The target was Universal stress protein F from Alphaproteobacteria.

Target sequence: MGDKILVPIDLADQKTGLKTIAEGVIQATARKGELIVMTVVPDILSGLDFRYAIRGETGGSEDYDLKAIVKEALEKLNEIVADHIPSGMKVSTIARHGTAYEEILNVARDVGATMIVLGAHRPSLKDYLIGPTAARVVRHAECSVNVLRDM

Starting nanobody, numbered sequentially along the chain: EVQLVESGGGLVQPGGSLRLSCAASGRTQDIFYMAWYRQAPGKGRELVAGIFSNGKTYYADSVKGRFTISRDNAKNTLYLQMNSLRPEDTAVYYCAALLLTDPFYNIRSVEGMNYWGQGTLVTVSS

Predicted starting complex, target first:
């Protein structure tokens, strides 16, 4: 039974994502575990599109665009990961749609993650040590959480 | 559920050229990465070149500048243009693919590919 290191990344901030993946690789290597990298397509665009759909103005193509965006997100995630894992390390990738912290916690439970590695990139928030998503994940996770600070 | 069939191998003199083809069928819409590997007699398979669905390419150092990988998405066909061939390029060449949803290993490793063709022999002899 090997460790499972879950690494959520934001495709809108790939620099932070690569650093978070690198830490995930370090942890998976040290623990002889596997790496699971995920991304969450934010719900905001779907929420706006859903409100327009219930008003009877636009539909159909909105759902198709969301499914295509999630697939495109998974394709991009795979491309990023394919070049950044050491030989012999098994990796899985997951793309979800919804609220970031909720989907991170759901995936962690579903895959049996033993550690979640998060990037914290909010240099303008010196009154807060971590961002809102990371804070909620730390509060509710049932496994270890590693939060990177020096991005 | 992806089938790969290579063609285009043969006998060629040093300095010559060959073009390999790999026809993909089945769930071709789920392929995010395709590659050519080769295996010389008595040796392990090694990566030659790879191409992502977005067109980004990778080449082994030993073939850079001589080989060109390309893909025709309309025909679901992968190509390898091999120029300036040398005797050390003699090998069975294999087409390989990774699907979007499958777990994988590093793209440079043999255990990282999910689907393989049967191989096509390239012999470079003087």
């Amino acid at each position: 039974m090997g460790d499972k290191i879950l690494v959520p990344i934001d495709l809108a901030d790939q620099k932070t994502g690569l650093k978070t993946i690198a830490e995930g690789v370090i942890q998976a290597t040290a623990r002889k575990g596997e790496l699971i990298v995920m991304t969450v397509v934010p719900d905001i665009l779907s929420g706006l599109d859903f409100r327009y759909a219930i008003r009877g103005e636009t539909g159909g193509s909105e759902d198709y665009d969301l499914k295509a965006i999630v697939k495109e997100a998974l394709e991009k995630l795979n491309e990023i990961v394919a070049d950044h894992i050491p030989s012999g390390m098994k990796v899985s990738t997951i793309a979800r749609h919804g609220t970031a912290y909720e989907e991170i916690l759901n995936v962690a439970r579903d895959v049996g993650a033993t550690m979640i590695v998060l990037g914290a990139h909010r240099p303008s928030l010196k009154d807060y040590l971590i961002g809102p998503t990371a804070a909620r994940v730390v509060r509710h996770a049932e496994c270890s959480v590693n939060v990177l600070r020096d991005m | 559920e992806v089938q790969l069939v290579e063609s285009g191998g043969g006998l060629v003199q040093p300095g010559g050229s060959l073009r390999l083809s790999c026809a993909a069928s089945g769930r071709t819409q789920d392929i995010f990465y395709m590659a050519w590997y080769r295996q010389a007699p008595g040796k392990g398979r090694e990566l030659v070149a790879g191409i992502f669905s977005n067109g980004k390419t990778y080449y082994a150092d030993s073939v850079k500048g001589r080989f060109t990988i390309s893909r025709d998405n309309a025909k679901n066909t992968l190509y390898l243009q091999m120029n300036s061939l040398r005797p050390e390029d003699t090998a069975v060449y294999y087409c390989a693919a990774l699907l979007l949803t499958d777990p994988f290993y590093n793209i440079r490793s043999v255990e990282g590919m999910n689907y393989w063709g049967q191989g096509t022999l390239v012999t470079v002899s003087s």

All structures and binding outcomes here were predicted by a model, not measured.

## Trial 1: Position 100

The replacement Leu100→Tyr in CDR3 was predicted to impair binding severely compared with the starting design. Leucine had rested against Lys71, Leu74 and Glu75 on a target helix, with a backbone hydrogen bond to Asn78. The variant could not be placed reliably, perhaps because the ring fitted that surface poorly.

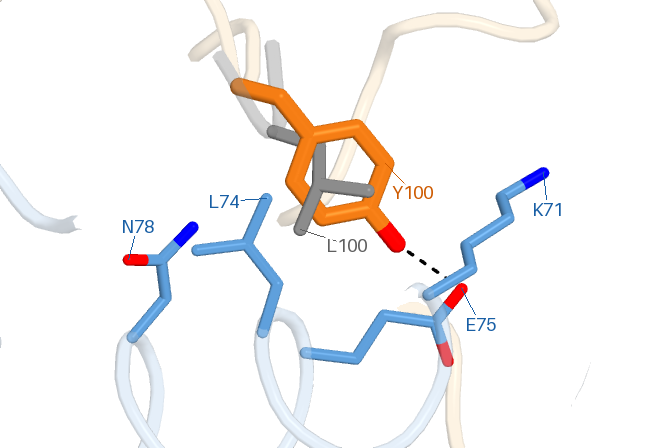
Leu100→Tyr, with the old side chain gray, the new one orange, and target Lys71, Leu74, Glu75 and Asn78 blue. Dashes in these pictures mark polar contacts in a single prediction; a bond that most other predictions lack is treated as absent in the text.

## Trial 2: Positions 56 and 100

With Lys56→Asn in CDR2 and Leu100→Ile, the nanobody was far less likely to bind than the starting design, by the model. Lys56 had only grazed target Glu79, while Leu100 lay against the helix. No dependable pose emerged, and either the lost charge or isoleucine's branching near the backbone could have been responsible.

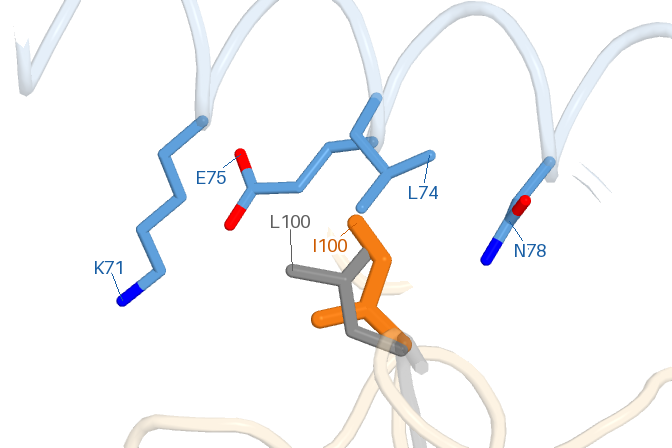
Leu100→Ile overlaid on the earlier pose, beside target Lys71, Leu74, Glu75 and Asn78.

## Trial 3: Positions 101 and 108

Together, Thr101→Ser and Arg108→Thr in CDR3 were predicted to be beneficial, and this became the best design so far. Serine brushed target Leu74 just as threonine had, and neither residue at 108 held a lasting target contact. These contacts did not explain the gain.

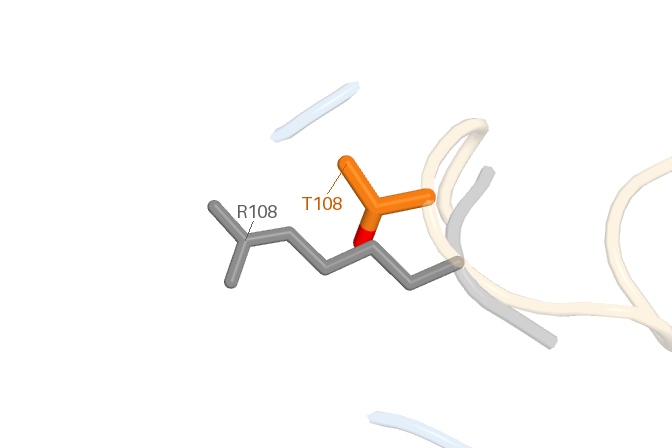
Arg108→Thr, with no target residue near enough to draw.

## Trial 4: Position 106

Asn106→Tyr in CDR3 was predicted to be strongly deleterious relative to the best design so far. Asparagine had leaned on Asp83 in a target loop and hydrogen-bonded to the backbone of Ile85. The new contacts were uncertain, but a bulky ring probably could not reproduce the short amide's bond.

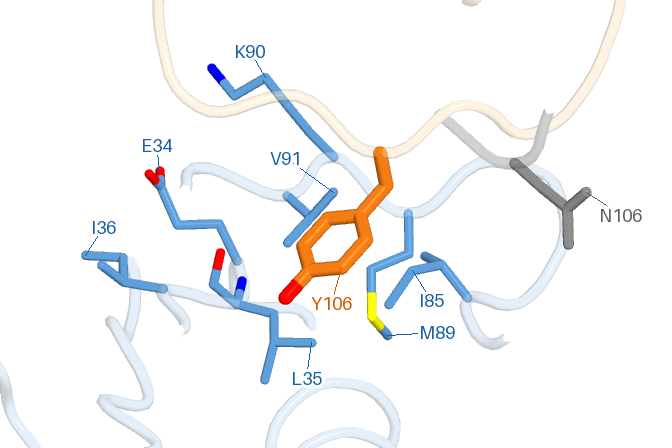
Asn106→Tyr overlaid on the earlier pose, near target Ile85, Met89, Lys90 and Val91.

## Trial 5: Positions 103 and 106

Pairing Pro103→Ala with Asn106→Asp made binding much less likely, by the model, and left the pose unresolved. Proline had touched target Lys90 and may have stiffened CDR3. Aspartate lacks asparagine's side-chain hydrogen-bond donor and would have put a negative charge beside target Asp83. Either replacement could have caused the loss.

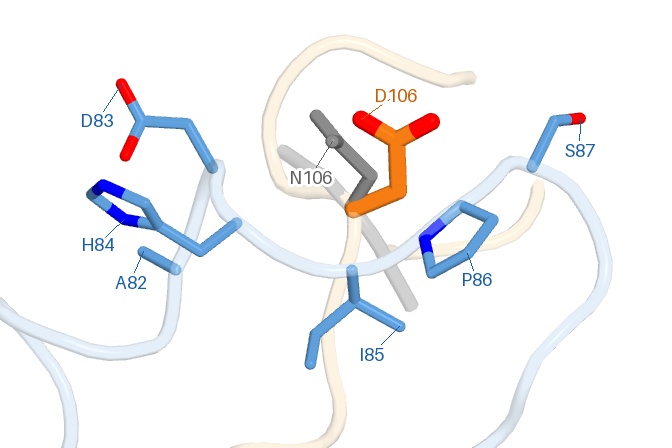
Asn106→Asp overlaid on the earlier pose, beside target residues Ala82 through Ser87.

## Trial 6: Positions 100 and 104

Leu100→Asn and Phe104→His were predicted to impair binding greatly. Phe104 had bridged the target's helix (Asn78, Val81, Ala82) and strand (Val91, Thr93), pairing its backbone with that of Val91. No reliable complex was modelled. Both replacements put polar groups where hydrophobic side chains had packed, a plausible but shared cause.

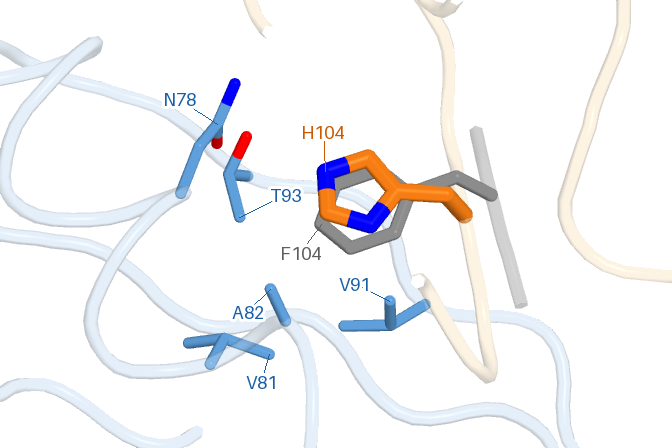
Phe104→His overlaid on the earlier pose, among target Asn78, Val81, Ala82, Val91 and Thr93.

## Trial 7: Positions 29 and 106

The combination of Gln29→Glu in CDR1 and Asn106→Arg was predicted to be highly deleterious. Gln29 had formed a backbone hydrogen bond to target Lys71, which glutamate could in principle retain. Arginine may have been too long to keep the bond to target Ile85, though the uncertain pose left both replacements suspect.

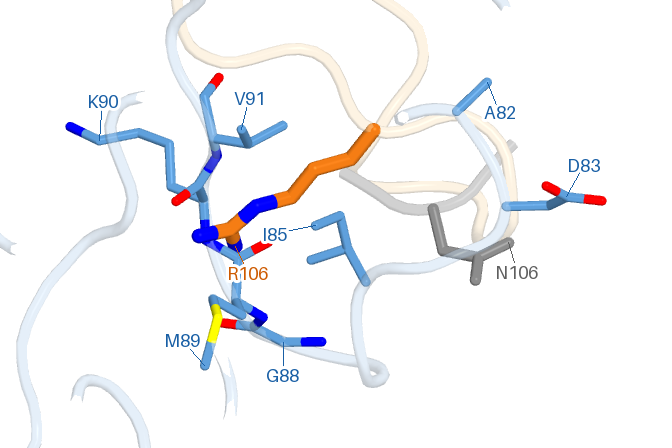
Asn106→Arg overlaid on the earlier pose, near target Ala82, Asp83, Ile85 and Met89.

## Trial 8: Positions 52 and 106

A variant carrying Phe52→Tyr in CDR2 and Asn106→Gly was far less likely to bind, by the model, and had no settled placement. Phe52 had covered target Glu79 and Ala82, where an added hydroxyl might have been hard to accommodate. Glycine removed the amide that had reached target Ile85 and may also have loosened CDR3.

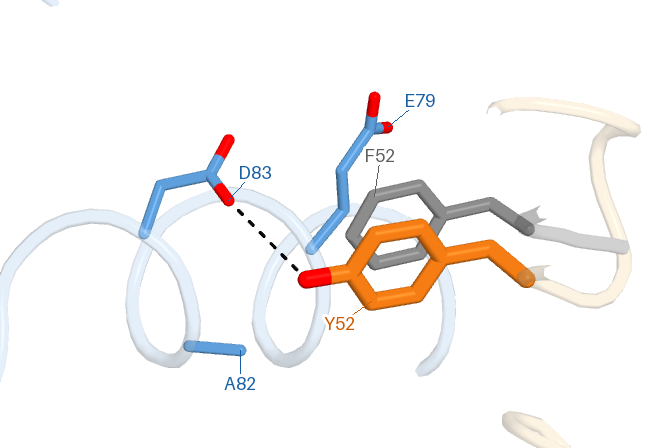
Phe52→Tyr beside target Glu79, Ala82 and Asp83.

## Trial 9: Positions 103 and 105

Pro103→Gly with Tyr105→Lys was predicted to impair binding sharply. Tyrosine had lain along target Gly88, Met89 and Lys90, with proline also against Lys90. The new contacts could not be established. Glycine's flexibility, the missing ring or a positive charge facing target Lys90 could each have contributed.

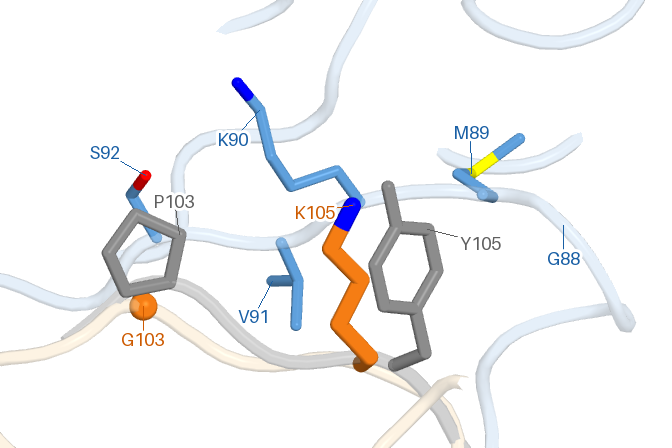
Tyr105→Lys and Pro103→Gly overlaid on the earlier pose, along target Gly88 through Ser92.

## Trial 10: Positions 29 and 56

Introducing Gln29→Phe and Lys56→Arg left the nanobody much less likely to bind, by the model. In the best design so far, Gln29 bonded to target Lys71 and Lys56 rested on target Glu79. The variant's pose was unreliable. Arginine kept the charge, so added bulk at either site was one possible cause.

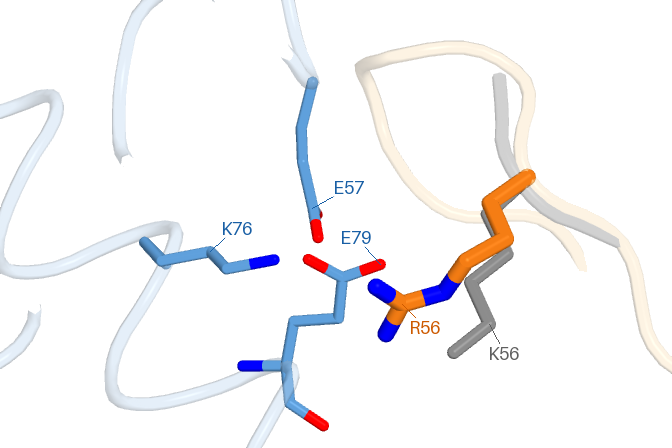
Lys56→Arg overlaid on the earlier pose, near target Glu57, Lys76 and Glu79.

## Trial 11: Positions 53 and 105

Ser53→Arg in CDR2 and Tyr105→Arg were predicted to be severely deleterious, with no convincing pose. Ser53 had only skimmed target Glu75, whereas Tyr105 had covered the target's Gly88 to Lys90 stretch. As in trial 9, a positive charge near target Lys90 may have been unfavorable, but neither trial isolated it.

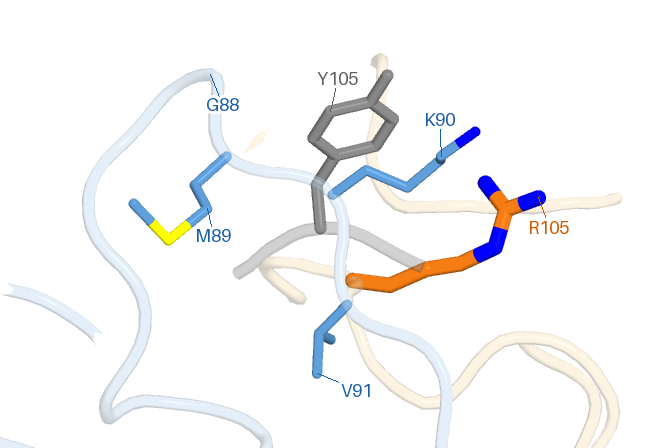
Tyr105→Arg overlaid on the earlier pose, along target Gly88 through Val91.

## Trial 12: Positions 56 and 100

For Lys56→Asn with Leu100→Lys, the model predicted greatly impaired binding and found no trustworthy arrangement. The first replacement removed a positive charge beside target Glu79. The second added one where leucine had met target Lys71, Leu74 and Glu75, possibly trading hydrophobic packing for repulsion from Lys71.

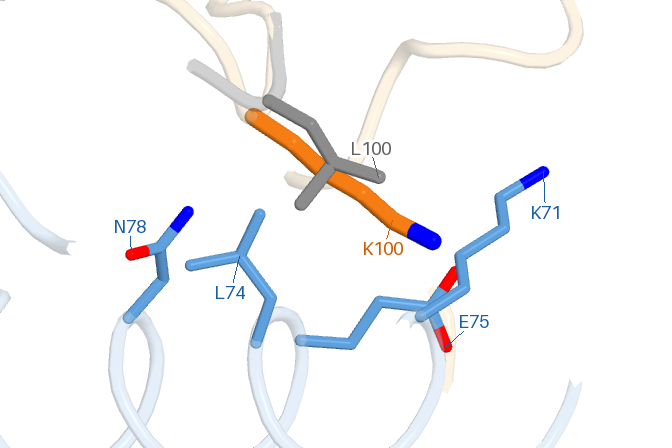
Leu100→Lys overlaid on the earlier pose, beside target Lys71, Leu74, Glu75 and Asn78.

## Trial 13: Position 54

Asn54→Ser in CDR2 was predicted to improve binding over the trial 3 design and was carried forward. Serine kept the hydrogen bond to target Glu79, and across the interface the binder's Ser109 came to rest on target Ser87. The shorter donor may have let the nanobody seat more comfortably while still satisfying the carboxylate.

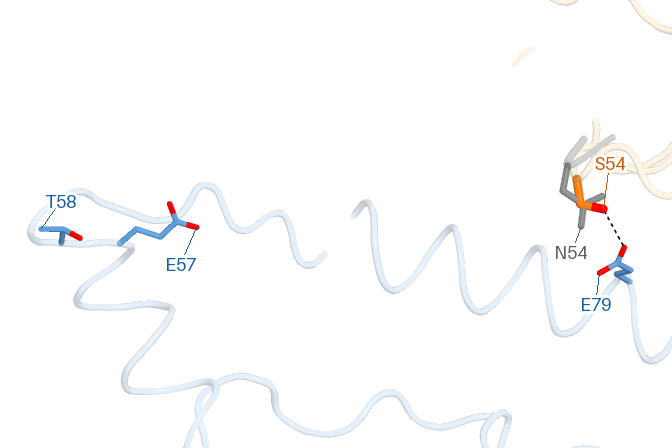
Asn54→Ser near target Glu57, Thr58 and Glu79.

## Trial 14: Positions 53 and 109

With Ser53→Glu and, in CDR3, Ser109→Tyr, binding was far less likely than for the best design so far, by the model. The serines had sat by target Glu75 and Ser87, respectively. The variant's placement was unclear, but repulsion between the glutamates or crowding by tyrosine could have accounted for the decline.

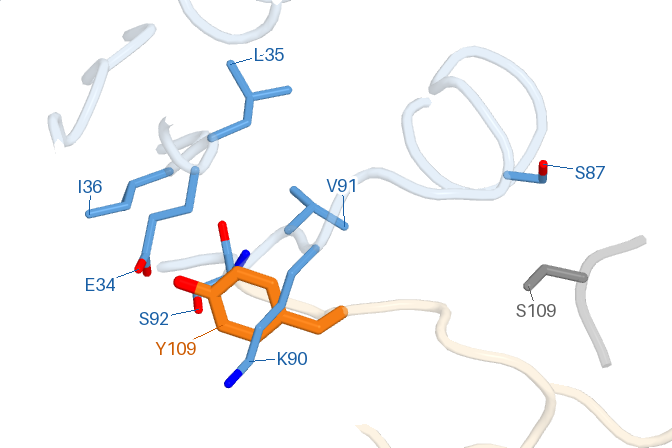
Ser109→Tyr overlaid on the earlier pose, near target Glu34, Ser87, Lys90 and Val91.

## Trial 15: Position 114

The single replacement Asn114→Lys in CDR3 was predicted to be strongly deleterious. Asparagine had made no persistent contact with the target, and the variant could not be positioned with confidence. The contacts offered no explanation, although an effect on CDR3's shape was possible.

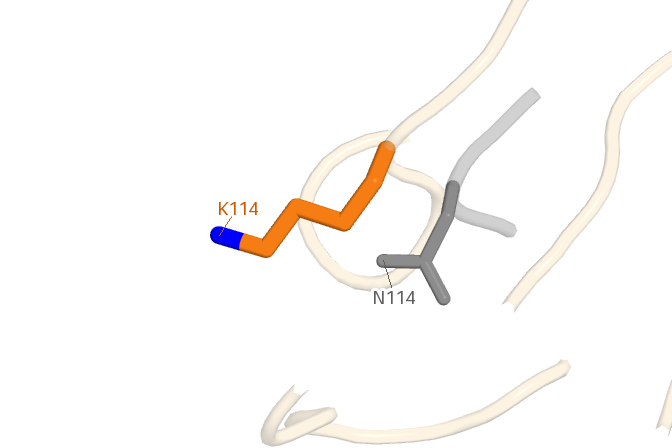
Asn114→Lys, with no target residue close enough to show.

## Trial 16: Positions 108 and 109

Thr108→Arg and Ser109→Asp were predicted to improve binding over the trial 13 design, and both were kept. Arginine formed a salt bridge with target Asp83, where threonine had made no steady contact. Position 109 exchanged its packing against target Ser87 for a hydrogen bond to the backbone of Gly88. Arg108 had lacked this bridge in the starting design, so its role probably depended on the other replacements, and neither change could be credited alone.

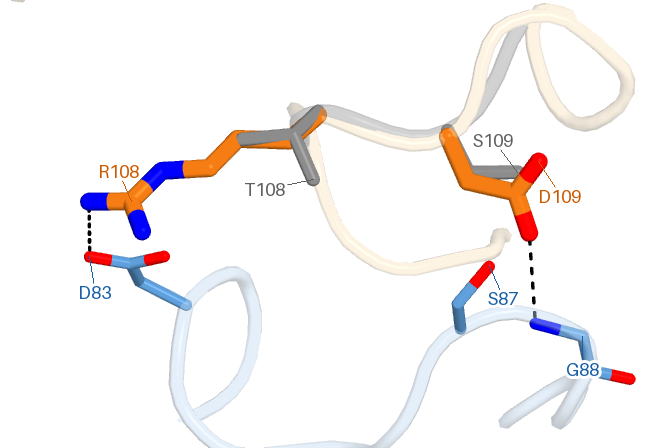
Ser109→Asp and Thr108→Arg beside target Asp83, Ser87 and Gly88.

## Final design

The trial 16 variant was the best overall and was far more likely to bind than the start, by the model. It carried Asn54→Ser, Thr101→Ser and Ser109→Asp, with Arg108 restored.

Final sequence: EVQLVESGGGLVQPGGSLRLSCAASGRTQDIFYMAWYRQAPGKGRELVAGIFSSGKTYYADSVKGRFTISRDNAKNTLYLQMNSLRPEDTAVYYCAALLLSDPFYNIRDVEGMNYWGQGTLVTVSS

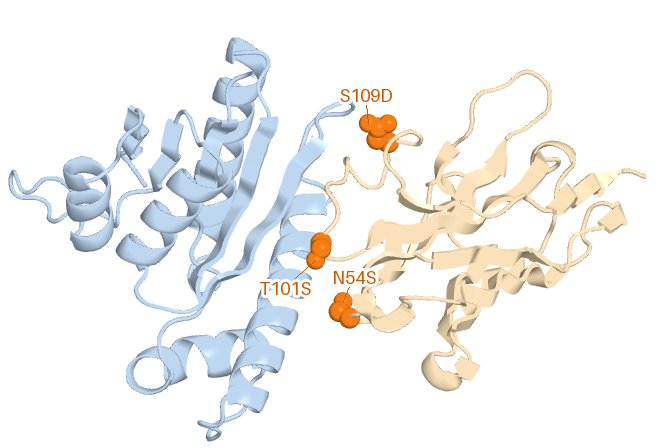
The final complex, with the target pale blue, the binder pale orange and side chains that differ from the start as orange spheres.

Along the target's helix and strand, the predictions favored hydrophobic and aromatic binder side chains: Leu100 against Leu74 and its neighbors, Phe52 and Ile107 on Ala82, Phe104 between helix and strand, and Pro103 and Tyr105 by Lys90. Around these they favored a short donor, Ser54, for target Glu79, and polar partners for the target loop: Asn106 for the Ile85 backbone, and Arg108 with Asp109 for Asp83 and Gly88.

The predictions disfavored tyrosine at binder position 100 or 106 and lysine at 114, each tested alone. Every other variant that replaced Leu100 or Asn106 also fared poorly, as did those that removed Pro103, put histidine at 104 or placed a positive charge at 105, although those cautions rested on paired replacements.